# Minibinder variants against a bacterial N-acetyltransferase

Target, a bacterial N-acetyltransferase: MGDVLAKHKKVELIIGKHVDLREVELSDAEFILSLRTDELKSKFLHKTENDLQKQIEYLKNYKTLDNEYYFIIENKKGNPLGTVRLYNLKENQCTGGSWIMKSGSTVQEVIEGDLLLQHFVFNILNLENNYFDVRKGNNKVIKFHKMKGAKEINQDEKNFYFVLNKRDFEKSKDFFSNLL

Starting binder: MKLIEILRYMAEKFENDKEFPTLEEIKEFMKKEFEEYGDDGDNEKQYNFVLGLLETIFGDDEFKKLSAAERNKKLAEFAEDAADFFEFLDNYQ

A model of the two together, with the target as the first chain:
Amino acid sequence: MGDVLAKHKKVELIIGKHVDLREVELSDAEFILSLRTDELKSKFLHKTENDLQKQIEYLKNYKTLDNEYYFIIENKKGNPLGTVRLYNLKENQCTGGSWIMKSGSTVQEVIEGDLLLQHFVFNILNLENNYFDVRKGNNKVIKFHKMKGAKEINQDEKNFYFVLNKRDFEKSKDFFSNLL
Amino acid sequence: MKLIEILRYMAEKFENDKEFPTLEEIKEFMKKEFEEYGDDGDNEKQYNFVLGLLETIFGDDEFKKLSAAERNKKLAEFAEDAADFFEFLDNYQ
């Protein structure tokens, strides 16, 4: 048995031109809850409970994990714009999810939020594959991921399942950066 | 035409066109249609984004190995995907 304790690897601020990514804190619970309840996009996400207490407990549990990352996407003034998550972290892969941007976010903020997340996955964590799913019917988000080079690998009654690998991300990232 | 309209038109053309388009023919068409639409700095960035990805597609060794029909299918898919992507972004304006 090794002497390595389960530990949450703290992430330094990931800085962009239009947004930054930072890890969630307990104080983000109200923002996260409001973001999830603010819009009809709940039909494209798994049902979540609308209880602030449960959101706080979720974030406390997150702080004990060493195989997940949960980010706030902020504008340059430090105001939260959205969320995005990584989970099922393994040696060469992870799963991305819970990407939600607040109404009124700019095109540049949306694009760069995703680019910074992918940079974190492929260049900071040095993983090879990022897996994620999109609800069927969410066609524009599906096409967004395909433009990044993501490939469909499976589907079921509710979802399409994708993978974005490091090489395909590297081929497309500079073109997305030019939209910023 | 607006860039989204150009992309949707190209997708239909790729899907129905029996001739193998060259990258130069695609660029010439897009340039003509984009210039007729007028100038907008953000649209120019989006236009250059599409051109860059097309150049990457045509330069890919796996794409070069495809039959003409397979290439047209992939180009049609790319054009539809790009149009959908820009419509997705418009929802944040």

All structures and binding outcomes here are computed predictions, not measurements.

## L53A and F88Q

Q: What happens when the starting binder receives L53A in helix 3 and F88Q in helix 5?

A: Predicted affinity is higher, and this variant becomes the incumbent, the best design so far. Ala53 still touches target Phe175, while Gln88 keeps target Lys140 but gives up Val110 and Phe144. Binder Asn48 gains a backbone hydrogen bond to target Asn178, though some helix 5 packing is lost. A smaller residue 53 may let helix 3 settle against the target, but neither replacement can be credited alone.

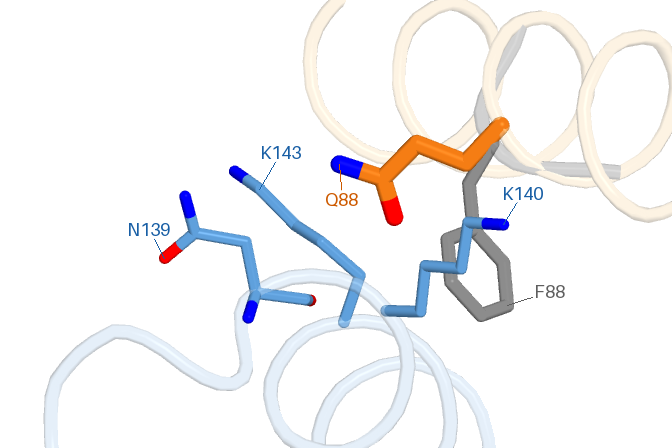
F88Q near target Asn139, Lys140 and Lys143, with the old binder laid onto the new pose, the old side chain gray, the new one orange and target residues blue. These views use one predicted model apiece and draw its polar contacts as dashes; the discussion ignores those that don't recur across predictions.

## D81E

Q: How does lengthening an acidic side chain in helix 5 with D81E affect binding?

A: The variant is predicted to bind far worse. Binder Asp81 forms a salt bridge with target Lys143, whereas with glutamate the complex cannot be modelled reliably. The charge is unchanged, so reach or geometry probably matters.

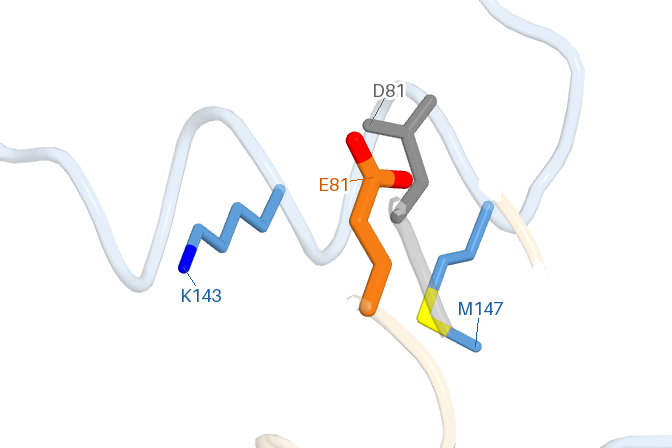
D81E beside target Lys143 and Met147.

## A53M

Q: What does A53M do in binder helix 3?

A: It makes predicted affinity much lower. Met53 still meets target Phe175, but binder Thr56 loses that ring and binder Asn48 loses its hydrogen bond and packing with target Asn178. A contact between binder Ala82 and target Met147 returns without making up the loss. The longer side chain may prop the helix away.

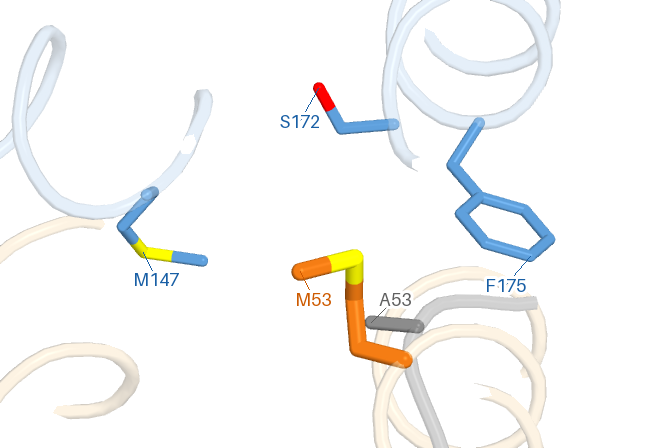
A53M with target Met147, Ser172 and Phe175.

## F49L and F86L

Q: How does the binder fare with F49L in helix 3 and F86L in helix 5?

A: It is predicted to bind much worse, and no dependable complex emerges. In the incumbent, Phe49 nestles among target Met147, Phe175, Phe176 and Leu179, while Phe86 only grazes target Leu179. Position 49 is the likelier cause, though this pair cannot establish that.

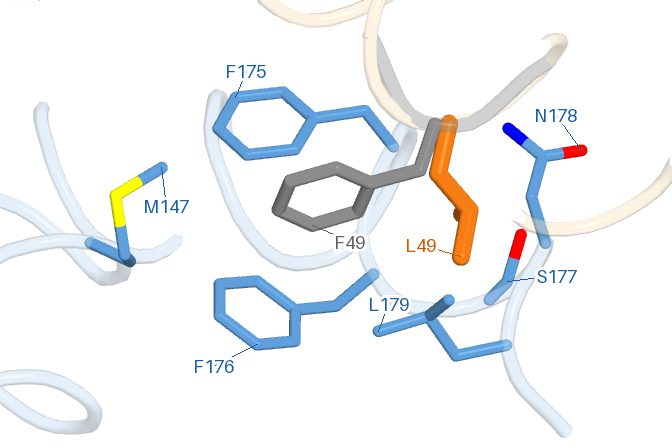
F49L, laid onto the earlier pose, with target Met147 and residues Phe175 through Leu179.

## Y92D

Q: What follows from Y92D, near the end of binder helix 5?

A: Predicted affinity is higher, making this the new incumbent. Tyr92 lies against target Val107 and Val110; Asp92 instead forms a salt bridge with target Lys140. Binder Asp81 regains packing with target Lys143, while binder Phe78 and Phe85 shed some hydrophobic contacts. An acid plausibly suits this edge of the site because a target lysine is within reach.

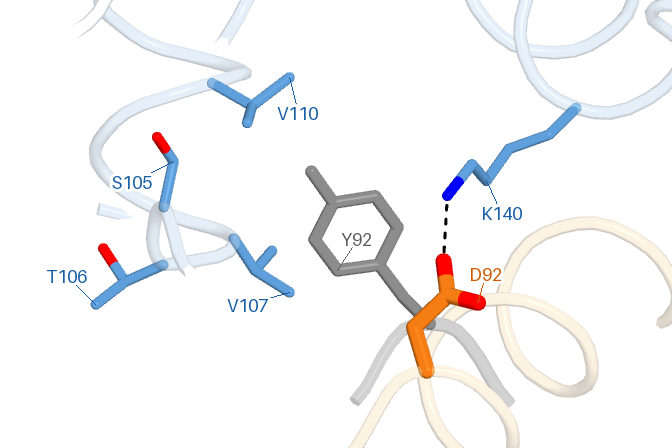
Y92D with target Ser105, Thr106, Val107, Val110 and Lys140.

## F49L

Q: What is the effect of F49L by itself?

A: Predicted binding is far worse. The incumbent's ring contacts target Met147, Phe175, Phe176 and Leu179, and with leucine the binder's placement becomes uncertain. Hydrophobicity alone seems insufficient: this cluster probably needs a broad, flat side chain.

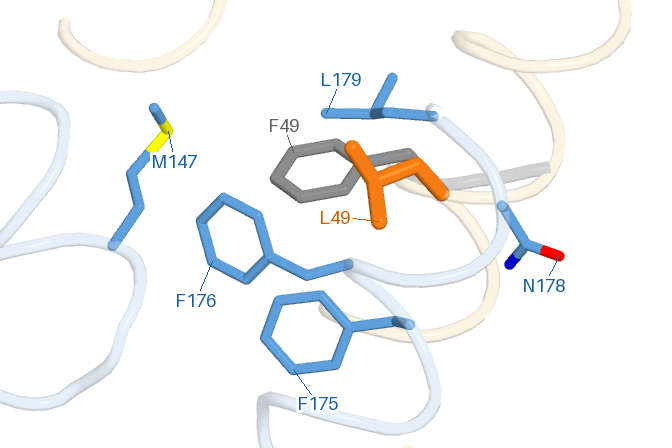
F49L on the earlier pose, among target Met147, Phe175, Phe176, Asn178 and Leu179.

## K45T

Q: How does K45T, in binder helix 3, compare with the incumbent?

A: Its predicted affinity is much lower, with no reliable binding arrangement. Binder Lys45 rests against target Leu179 and Leu180, presumably through its long hydrocarbon stem. Threonine is shorter and less favorable in helices, and either property could matter.

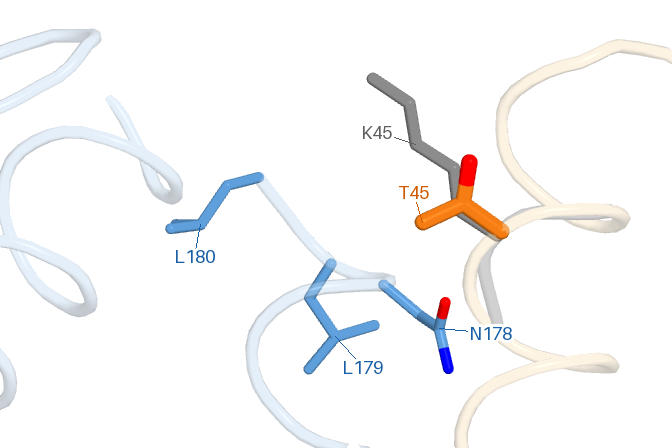
K45T on the earlier pose, beside target Asn178, Leu179 and Leu180.

## F49Q

Q: What happens with a polar side chain at binder position 49, through F49Q?

A: The variant is predicted to bind far worse and cannot be placed with confidence. Glutamine puts an amide where the ring meets target Met147, Phe175, Phe176 and Leu179. It probably fills that space poorly and finds few hydrogen-bond partners there.

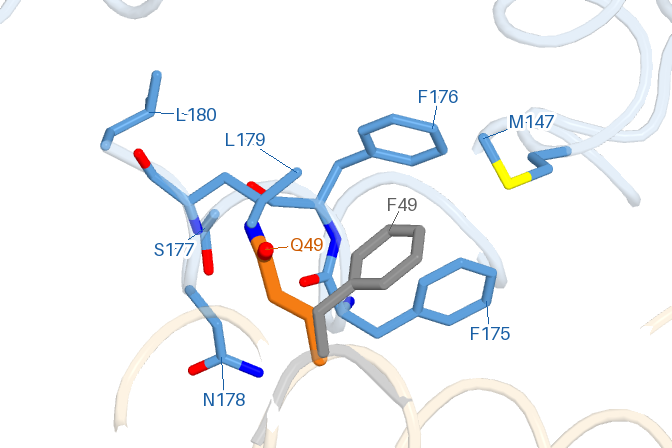
F49Q on the earlier pose, with target Met147 and residues Phe175 through Leu180.

## Q88W

Q: What does a large aromatic replacement, Q88W, do in helix 5?

A: Predicted affinity is about the same, and the incumbent keeps Gln88. That glutamine touches target Lys140 and hydrogen-bonds to its backbone. Trp88 gives up the bond but spreads over target Asn139, Lys140 and Lys143, so the added packing may simply offset the loss.

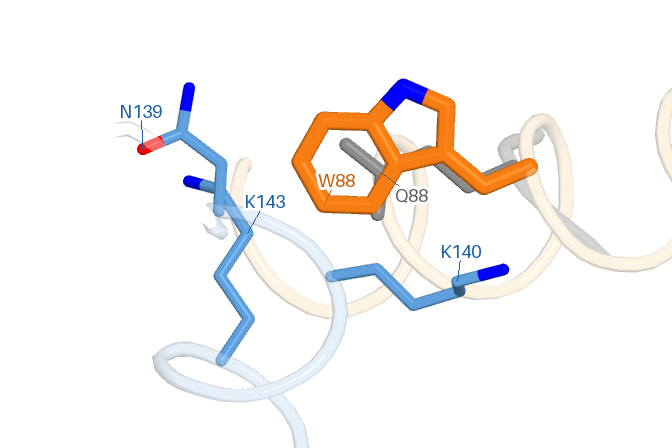
Q88W beside target Asn139, Lys140 and Lys143.

## G52Y

Q: How does G52Y in binder helix 3 turn out?

A: Much lower affinity is predicted, and the modelled complex is unreliable. Binder Gly52 only brushes target Phe175. That faint contact need not mean spare room, since a tyrosine may obstruct the helix's close approach.

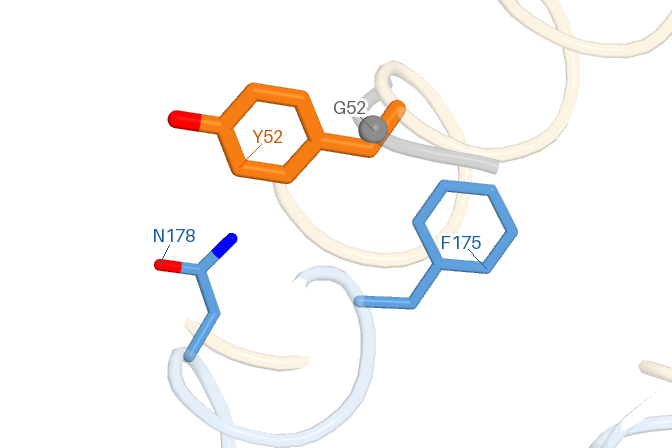
G52Y near target Phe175 and Asn178.

## A53V

Q: What comes of a modest increase in size with A53V?

A: This variant is predicted to bind far worse. Val53 keeps the contact with target Phe175, and the only contact lost is between binder Lys45 and target Leu179. That hardly explains so large a drop, although, as with methionine, extra bulk may be the problem.

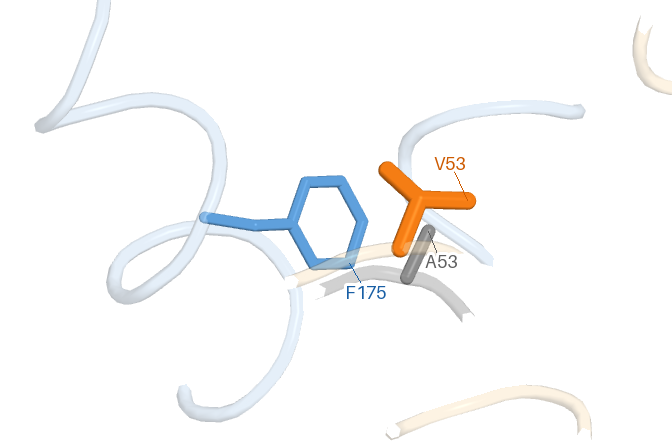
A53V beside target Phe175.

## F49Y and L89F

Q: What do F49Y in helix 3 and L89F in helix 5 do together?

A: Predicted affinity is far lower, with no convincing bound structure. Tyr49 brings a hydroxyl to the hydrophobic cluster around target Phe175, and Phe89 enlarges a side chain that touches target Val107. Either could disturb the fit, and their effects cannot be separated.

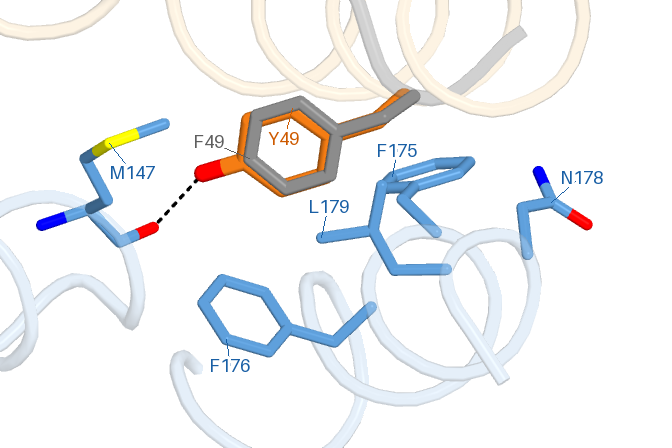
F49Y among target Met147, Phe175, Phe176, Asn178 and Leu179.

## F85L and F86L

Q: What results from F85L and F86L, neighbors in binder helix 5?

A: The variant is predicted to bind better and takes over as incumbent. Phe85 touches target Lys140, Phe144 and Met147, whereas Leu85 meets target Leu179, which Leu86 now only skims.

Elsewhere, binder Asp60 gains a salt bridge with target Lys151, binder Phe78 regains target Met147, and binder Leu89 reaches target Gln108. Binder Lys45 loses target Leu179, and binder Asn48 loses target Asn178. The smaller side chains may let the binder reseat itself, but the gain belongs to the pair.

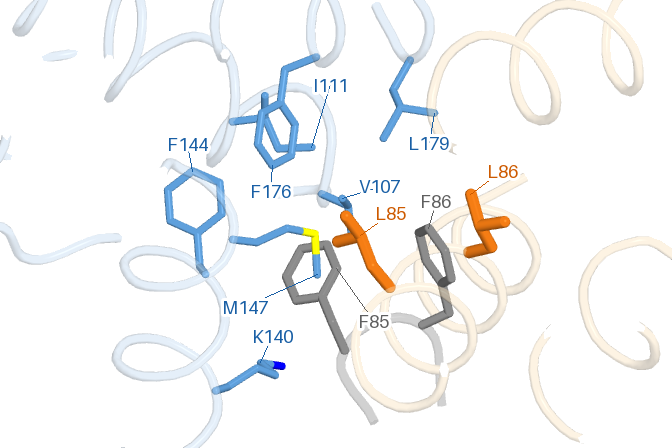
F85L and F86L with target Val107, Ile111, Lys140, Phe144, Met147, Phe176 and Leu179.

## L85N and L89V

Q: How do L85N and L89V affect the same helix?

A: They give much lower predicted affinity and an uncertain binding position. In the incumbent, both leucines touch target Leu179, and Leu89 also reaches target Val107 and Gln108. Asparagine adds polarity to a largely nonpolar patch and valine shortens the reach, so either may be responsible.

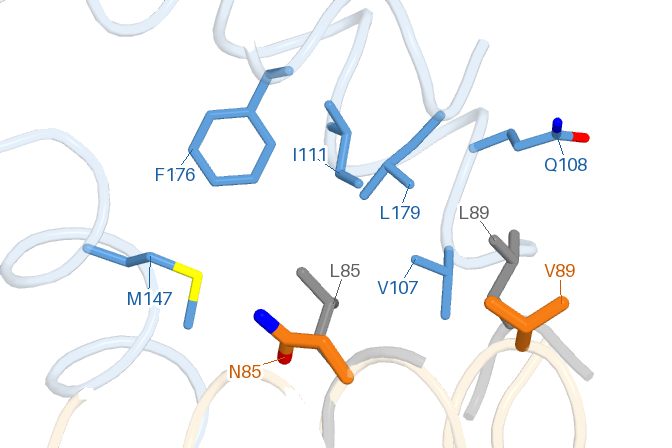
L85N and L89V on the earlier pose, with target Val107, Gln108, Ile111, Met147, Phe176 and Leu179.

## F49L with Leu85 and Leu86 present

Q: What does F49L do in the current incumbent?

A: Predicted binding is again far worse, without a trustworthy complex. Despite the changes in helix 5, binder Phe49 still sits among target Met147, Phe175, Phe176 and Leu179, which supports its role as an anchor.

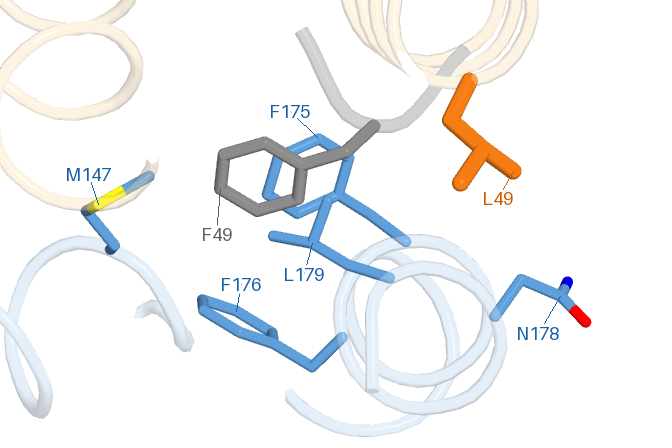
F49L with target Met147, Phe175, Phe176, Asn178 and Leu179.

## K65A

Q: What is the effect of K65A, in binder helix 4?

A: Higher affinity is predicted, and the variant becomes the incumbent. Neither Lys65 nor Ala65 makes a lasting contact with the target. The only new neighbor pairing brings binder Asp60 near target Asp168, which should be repulsive, so the contacts do not explain the gain.

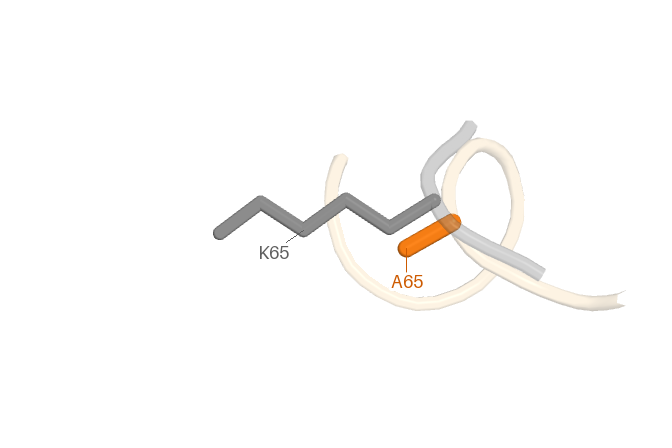
K65A, with no target residue close enough to be drawn.

## A53F

Q: How does an aromatic side chain from A53F perform in helix 3?

A: It is predicted to bind much worse. Phe53 touches target Met147 as well as Phe175, but binder Asp60 and Glu62 both lose target Lys151, the former giving up a salt bridge. Binder Asp60 also leaves target Asp168, while binder Lys45 approaches the like-charged target Lys17. The ring probably gains local packing by displacing the rest of the binder.

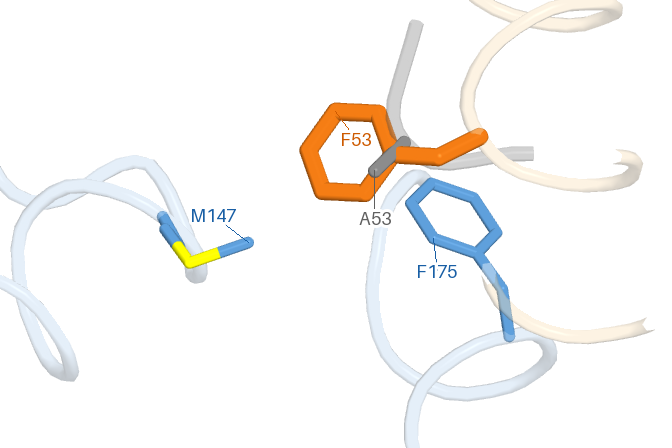
A53F with target Met147 and Phe175.

## The resulting design

The best design carries L53A, K65A, F85L, F86L, F88Q and Y92D. It is predicted to bind far better than the starting binder, with a confidently modelled interface.

Its sequence: MKLIEILRYMAEKFENDKEFPTLEEIKEFMKKEFEEYGDDGDNEKQYNFVLGALETIFGDDEFKALSAAERNKKLAEFAEDAADLLEQLDNDQ

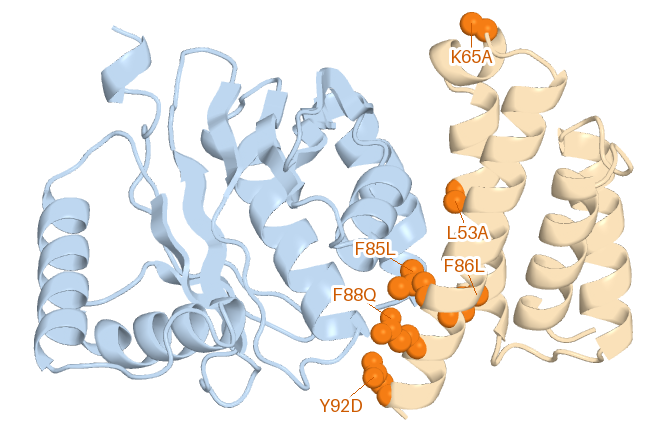
The final complex, with the target pale blue, the binder pale orange and side chains that differ from the start as orange spheres.

## What this target wants

The predictions favor phenylalanine at binder position 49, set among target Met147, Phe175, Phe176 and Leu179. Nearby they favor small residues, Gly52 and Ala53, which probably let helix 3 lie close enough for binder Thr56 to meet target Lys171 and Phe175. Position 45 does better with lysine, here touching target Asn178, than with threonine.

Along helix 5, the favored surface is hydrophobic and mostly leucine. In the final model, Leu85 meets target Ile111 and Met147, Leu86 meets target Leu179, Leu89 spans target Val107, Gln108 and Leu179, and Phe78 rests on target Met147. Position 88 accepts glutamine or tryptophan about equally.

Acids suit the edges. Binder Asp81 pairs with target Lys143, and binder Asp60 with target Lys151. Binder Asp92 ends up beside target Thr106, hydrogen-bonded to the backbone of Val107, so its advantage may not rest on the earlier salt bridge alone.

The predictions argue against leucine or glutamine at binder position 49, added bulk at 52 or 53, and glutamate at 81. They also disfavor F49Y with L89F and L85N with L89V, though only as pairs.